User: What chemical problem does this site pose? The target is a thiol:disulfide interchange protein DsbD N-terminal domain-containing protein from an Alphaproteobacteria bacterium.

Target sequence: MRLILLCLLLWSPPTLAASESSAWQRHEAVSARLITTATTIAVELKLADGWHTYWREPGASGIAPEFTYTTSPNIEIGAVVYPPPIFVDDGSGGYYGYEGGVIFQSPLHRLNAGAGHIGLSLFIGVCRDLCVPVQFDWQVDISAITR

Starting antibody Fv: VH: QVQLQQSDAELVKPGASVKISCKASGYTFTDEYMHWAKQKPEQGLEWIGYIDPENGETKYNEKFKGKATLTADKSSSTAYMQLNSLTSEDSAVYFCKRLSFDHWGQGTTLTVSS VL: DIQMTQSPASLSVSVGETVTITCRASENIRLFVAWYQQKQGKSPQLLVYAVSFLADGVPSRFSGSGSGTQYSLKINSLQSEDFGSYYCQHFKNGTETFGGGTRLEIK

A model of the two together, with the target as the first chain:
Amino acid sequence: MRLILLCLLLWSPPTLAASESSAWQRHEAVSARLITTATTIAVELKLADGWHTYWREPGASGIAPEFTYTTSPNIEIGAVVYPPPIFVDDGSGGYYGYEGGVIFQSPLHRLNAGAGHIGLSLFIGVCRDLCVPVQFDWQVDISAITR
Amino acid sequence: QVQLQQSDAELVKPGASVKISCKASGYTFTDEYMHWAKQKPEQGLEWIGYIDPENGETKYNEKFKGKATLTADKSSSTAYMQLNSLTSEDSAVYFCKRLSFDHWGQGTTLTVSS
Amino acid sequence: DIQMTQSPASLSVSVGETVTITCRASENIRLFVAWYQQKQGKSPQLLVYAVSFLADGVPSRFSGSGSGTQYSLKINSLQSEDFGSYYCQHFKNGTETFGGGTRLEIK
């Protein structure tokens, strides 16, 4: 008599990371929104065709992005992660940056389960023929973790 | 090449309205705001406002609210500025411009007879 | 609204001199500053953007500088083609403010 052992595996589907998006804000040829998850805060940029923005070390002719966070005491924001840039030789020494779209992401560290708040001011240059400096501002509430 | 072509000079009577046009070419009209500026003789430049040609949203310098009305026609790539209740103080050269610094219309001279 | 106070209003100088034109902003405007040159009867033309970057084709005798509320345009070794009017401009998120202008005249 063969004993067939049935192992019941408790399978939980992977929990998708919840994300929340701000509305798109537009300033001239660039649009931006904020995307937050439990562990990240990101800025998504969309640039009109033929426009570009810059990497943190933009080269001879560029304007580096500037991120300014303000947070409630229970939230810390890590360094901005810049995606790999492209290099463009524009005849003026070139630049390192992005075309079309880019996402700048920072770690979000919650020090407790309580509700929190994040303010972000982003200053960037967006360029086609010439550079236009723009500033985006967000205020976002972070819900308490309930269990 | 980018070009902003404005309508011809206007001579109008006090109390009338005028509509100045700015036809854009050489770029995607909806990619940038269209800005307008006023320059009186021997005086500086004043920003009037902008229109977003994609959706028609406007922002005005407070000084020009009620005086200027900005519109845009995507199908013709043309922006318009209407000036109402004209007085001699509205006599000026009016420019359309992109904010990207390198392209201004040629200017439209408005003369309001006193 | 940001205000830009430009000085001097006019300046009479000779070819070969060095000229400095200034703008004071009513608050800290960081890098939101441009400078324009306007010849009589013409549209303004960009000289300097983002405080210190020269527009294409602008001679290196032009330079911009400044921070906070204080900004300057400098013209070294003035040339005859440099006479005209000069304007500073602040802009942010589509809103623009011009300085009152500086008329640069031949002495």

Advisor: A binder must cover hydrophobic side chains, including I63, F123, L130 and V132, while accommodating charges of both signs: R26, R128, E28, E66 and D129. All structures and binding effects here are predicted by a model, not measured in a laboratory.

H: and L: mark the antibody's heavy and light chains, each numbered sequentially; unprefixed residues belong to the target. Each round modifies the parent, the best design so far.

User: Round 1 makes L:L31→I in CDR-L1 and L:Y49→G in the framework. The leucine grazes I63; the tyrosine rests on L130. Does this favour binding or disfavour it?

Advisor: Favours it, the model predicts, so both substitutions enter the parent. The pose shifts: L:I31 packs against G62, I63 and C131, and L:F32 also reaches C131, though H:E32 leaves W51. Removing the tyrosine ring may let the light chain settle closer, but neither substitution is isolated.

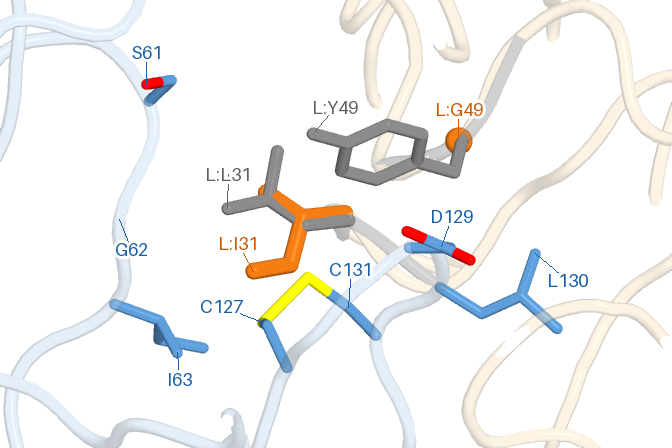
L:L31→I and L:Y49→G near I63, L130 and C131, with the old binder overlaid on the new pose, old side chains gray, new ones orange and target residues blue. Throughout, dashed lines are the polar contacts of just the one model drawn; the description keeps to bonds found in a majority of the models.

User: Round 2 combines H:Y33→K, H:D102→K and L:F32→W. The tyrosine hydrogen-bonds to the backbone of R26 and E28, the aspartate skims D129, and the phenylalanine covers I63, F123, G125 and C131 through P133. Would the binder bind better or worse?

Advisor: Far worse, by prediction. No reliable pose emerges, so the cause is uncertain; tryptophan may be too bulky for that hydrophobic patch.

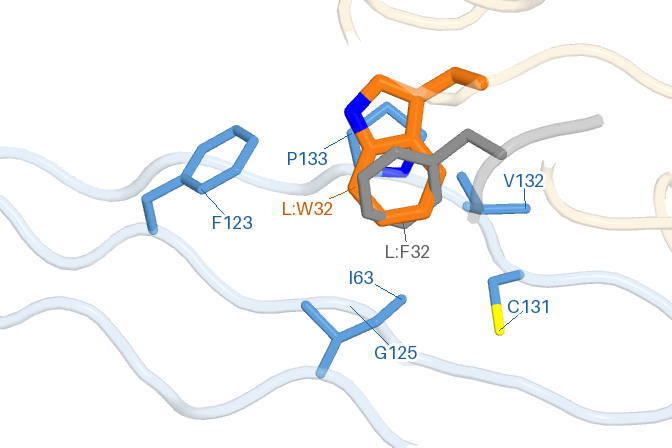
L:F32→W with I63, F123, V132 and P133.

User: Round 3 shortens two acids, H:E32→D and H:E57→D. The first hardly reaches R26; the second has no stable contact. Does this compromise recognition?

Advisor: Yes, predicted recognition suffers. H:D32 only brushes R26, A29 and W51, and H:D57 remains unengaged. These contacts don't explain the loss.

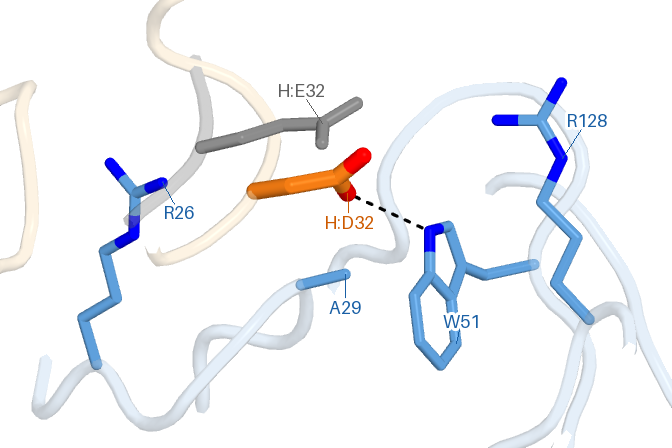
H:E32→D with R26, A29, W51 and R128.

User: Round 4 brings H:Y33→F, H:S100→D and L:K92→P. The tyrosine has its backbone partners, the CDR-H3 serine touches W51 and hydrogen-bonds to R128, and the lysine grazes P133. In which direction is binding pushed?

Advisor: Sharply upward in the model, and all three carry forward. H:D100 forms a salt bridge with R128, hydrogen-bonds to the D129 backbone and packs against W51 and L130. H:F33 gives up the hydrogen bonds but stays against E28; L:P92 makes no lasting contact. Anchoring the R128 loop plausibly outweighs the aspartate's proximity to D129's charge, although the three share the credit.

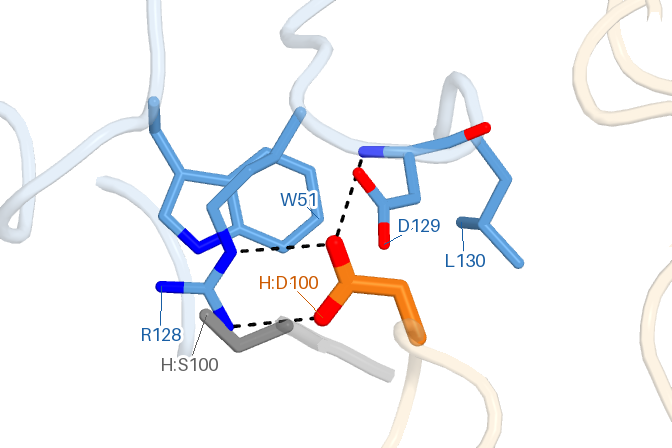
H:S100→D with W51, R128, D129 and L130.

User: Round 5 tries H:R98→A, H:L99→K and L:F32→L. The arginine lies near the like-charged R128, the leucine contacts E28, W51 and V132, and the phenylalanine covers its hydrophobic patch. Does this make a better binder?

Advisor: No, a much worse one is predicted, with no trustworthy pose. Placing a charge against W51 and V132 could be costly, as could losing the broad aromatic face of L:F32.

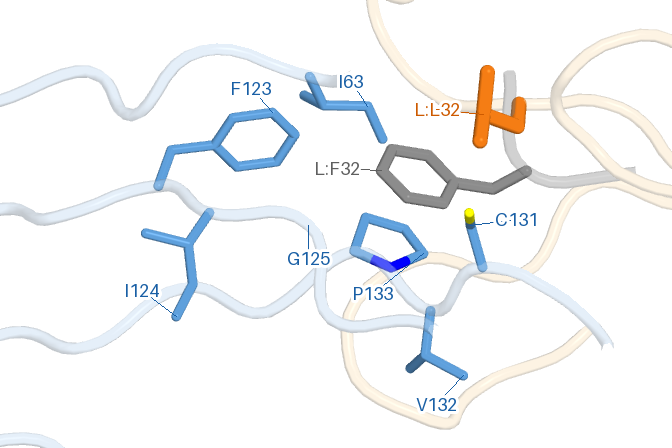
L:F32→L with I63, F123, C131 and P133.

User: Round 6 pairs H:E32→D with L:G49→K. In this parent, the glutamate forms a salt bridge with R128 and sits near E28, while the glycine shares a backbone hydrogen bond with C131. Gain, loss or no change?

Advisor: A large predicted loss. H:D32 keeps the salt bridge. L:K49 reaches D129 and L130, hydrogen-bonding to the D129 backbone, but the C131 bond disappears. A side chain here may hold the two backbones apart.

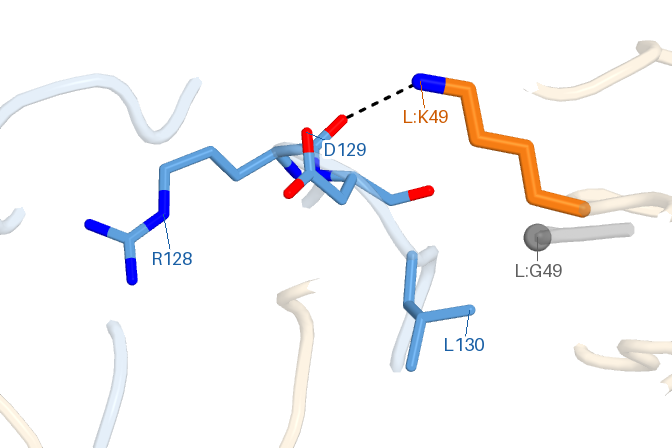
L:G49→K with R128, D129 and L130.

User: Round 7 makes H:D31→E and H:E57→D, where neither old residue holds a steady contact. Is binding favoured or disfavoured?

Advisor: Neither, the prediction suggests, so the parent stays. H:E31 approaches the like-charged D49, and H:D57 still has no partner. Both positions seem peripheral enough to tolerate these conservative swaps.

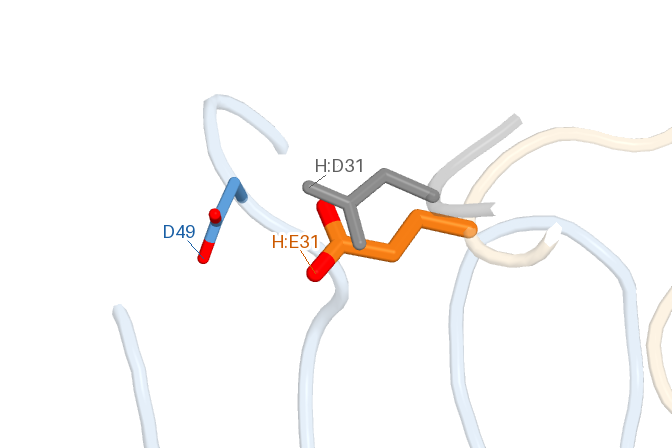
H:D31→E with D49.

User: Round 8 has H:D52→E and L:R30→E. The CDR-H2 aspartate pairs with R26; the CDR-L1 arginine pairs with E66 and lies against I63. Would binding be better or worse afterwards?

Advisor: Much worse, as computed. H:E52 retains its salt bridge, while L:E30 keeps the I63 contact but loses E66. Reversing the charge beside a target acid is the likelier cause.

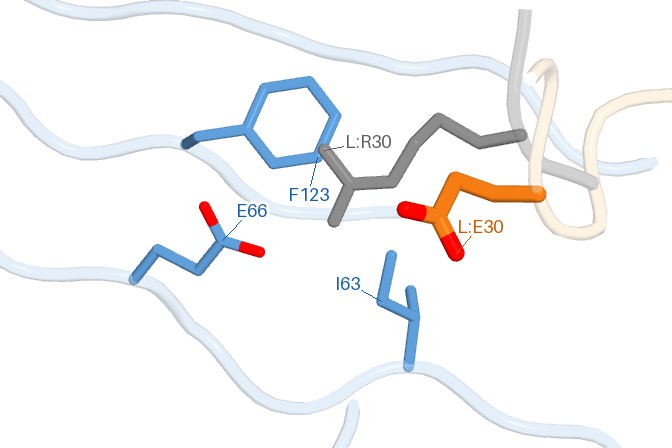
L:R30→E with I63, E66 and F123.

User: Round 9 makes H:D100→S, H:F101→I and L:G49→Y. The aspartate and phenylalanine both engage R128, and the glycine bonds to C131. Is recognition compromised?

Advisor: Yes, severely, in the prediction. The pose moves: H:S100 bonds to E28, H:I101 meets L130 and V132, and L:Y49 lies on L130 and C131. These new contacts apparently cannot replace the aspartate's salt bridge and the glycine's backbone bond.

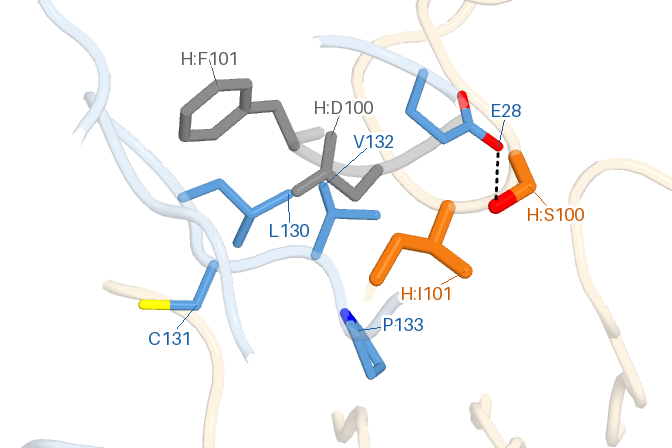
H:D100→S and H:F101→I with E28, L130 and V132, the old binder overlaid on the new pose.

User: Round 10 combines H:F33→W, H:D52→I and H:R98→M. The old residues respectively touch E28, pair with R26 and sit near R128. Which way does binding move?

Advisor: Downward, the model says. H:W33 spreads across R26, H27 and E28, and H:M98 removes a like-charge pairing. However, H:I52 only leans on R26, and the missing salt bridge may outweigh those changes.

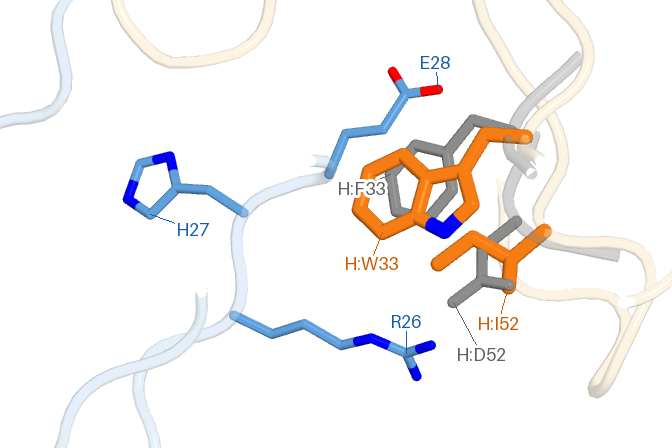
H:F33→W and H:D52→I with R26, H27 and E28.

User: Round 11 tries H:F33→H, H:R98→W and L:L31's successor changed again, L:I31→F. The phenylalanine touches E28, the arginine neighbours R128, and the isoleucine packs against I63 and C131. Is this a better binder?

Advisor: No, it is expected to be far worse. H:H33 still meets E28 and H:W98 skims R128, but L:F31 loses its hold on the target. A rigid ring may fit poorly where the compact isoleucine sits, though the other substitutions could contribute.

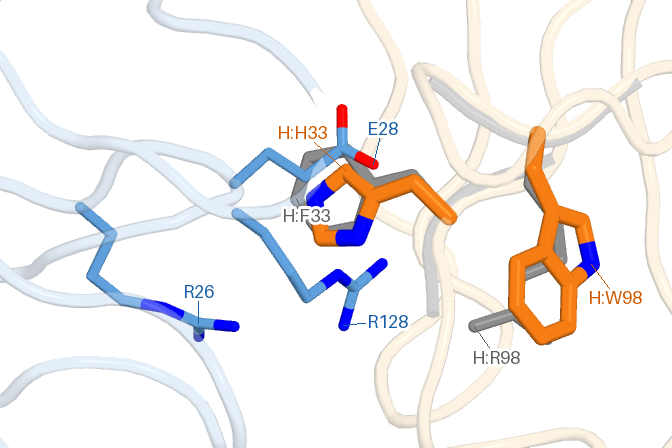
H:F33→H and H:R98→W with R26, E28 and R128.

User: Round 12 brings L:G49→Y, L:F91→Y and L:T95→V. The glycine bonds to C131, the CDR-L3 phenylalanine covers L130 and V132, and the threonine has no regular partner. Is that a gain, a loss or no change?

Advisor: A heavy computed loss, without a dependable pose to inspect. L:Y49 may crowd the target's backbone, and L:Y91 could put a hydroxyl against nonpolar surface.

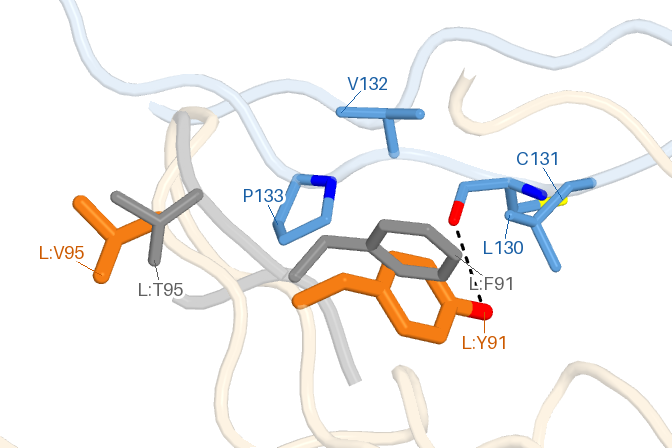
L:F91→Y and L:T95→V with L130, C131, V132 and P133.

User: Round 13 makes H:F33→Y, H:D52→L and L:F91→L. The old residues contact E28, R26, and L130 with V132, respectively. Do these substitutions favour binding or disfavour it?

Advisor: They strongly disfavour it, by prediction. H:Y33 stays on E28 without regaining its hydrogen bonds, H:L52 scarcely reaches R26, and L:L91 keeps L130 but loses V132. Giving up both a salt bridge and hydrophobic coverage probably explains the drop.

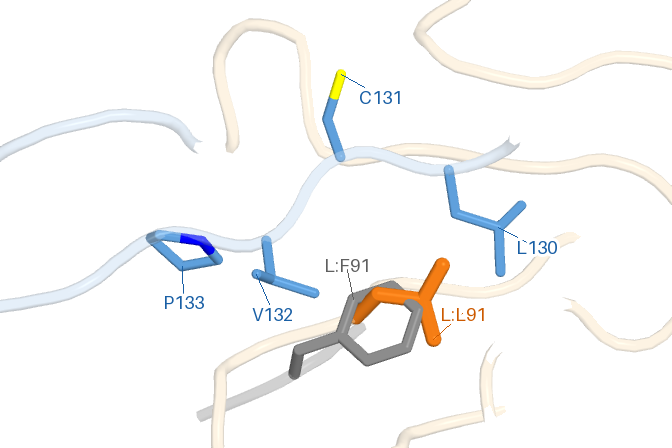
L:F91→L with L130, V132 and P133.

User: Round 14 pairs H:N55→D with L:G49→Y. The asparagine brushes R26; the glycine has its C131 bond. Would the antibody bind better or worse?

Advisor: Far worse, according to the model. H:D55 gains a salt bridge with R26 and L:Y49 rests on L130, but the C131 bond goes, as does H:D100's bond to the D129 backbone. Every replacement of this glycine accompanies a large predicted loss, which suggests a need for space, although none is tested alone.

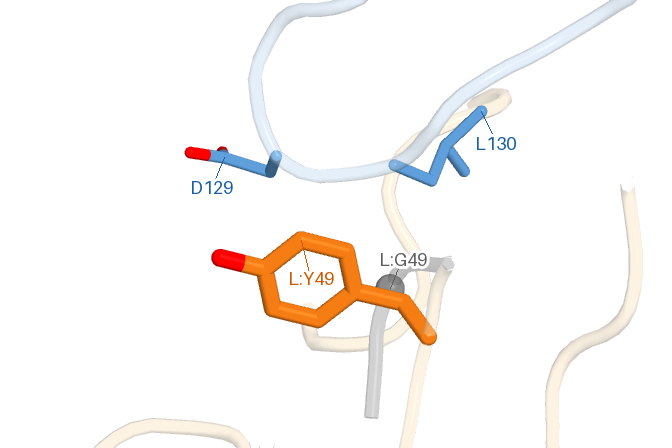
L:G49→Y with D129 and L130.

User: Round 15 makes H:D100→R and H:F101→H. The aspartate grips R128 and the D129 backbone, and the phenylalanine lies against R128. Does this compromise recognition of the target?

Advisor: Yes, modelled recognition declines. H:R100 turns toward E28, A48 and W51. H:H101 hydrogen-bonds to R128, but that residue loses its salt bridges to both H:D100 and H:E32. One hydrogen bond seems an inadequate replacement.

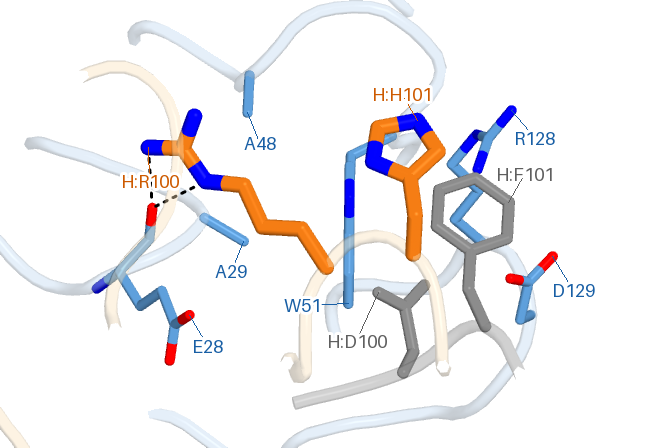
H:D100→R and H:F101→H with E28, W51 and R128, the old binder overlaid on the new pose.

User: Which design is best overall?

Advisor: The one from round 4, carrying L:L31→I, L:Y49→G, H:Y33→F, H:S100→D and L:K92→P. It is predicted to bind far better than the start, and its interface is modelled with confidence.

Final sequence: VH: QVQLQQSDAELVKPGASVKISCKASGYTFTDEFMHWAKQKPEQGLEWIGYIDPENGETKYNEKFKGKATLTADKSSSTAYMQLNSLTSEDSAVYFCKRLDFDHWGQGTTLTVSS VL: DIQMTQSPASLSVSVGETVTITCRASENIRIFVAWYQQKQGKSPQLLVGAVSFLADGVPSRFSGSGSGTQYSLKINSLQSEDFGSYYCQHFPNGTETFGGGTRLEIK

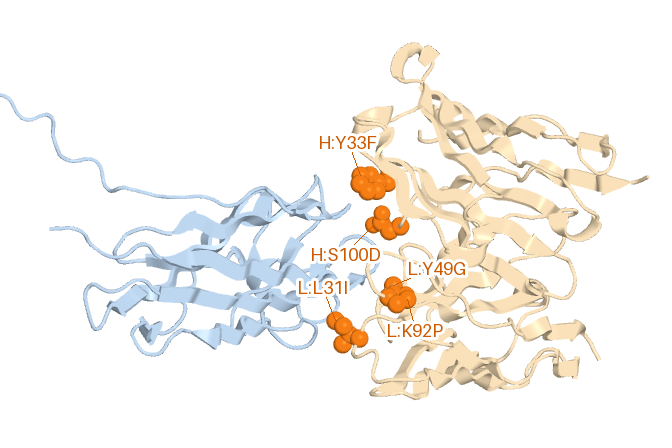
The whole final complex, with the target pale blue, the binder pale orange and side chains differing from the start as orange spheres.

User: What does this target want from a binder?

Advisor: The predictions favour hydrophobic packing supported by matched charges, though grouped substitutions leave individual contributions uncertain. The packing comes from phenylalanine at L:F32 over I63, F123 and C131 through P133, another at L:F91 over L130 and V132, and aliphatic side chains at L:I31 and H:L99. Glycine at L:G49 appears to leave room for the backbone bond to C131.

For charges, the predictions favour acids at H:D100 and H:E32 facing R128, an acid at H:D52 facing R26, and a base at L:R30 facing E66. H:F33 and H:H35 meet E28, while H:F101 lies against R128.

They argue against bulk at L:G49, resizing L:F32 or L:F91, charging H:L99, and neutralising or reversing the salt-bridge partners, even when the replacement makes new contacts.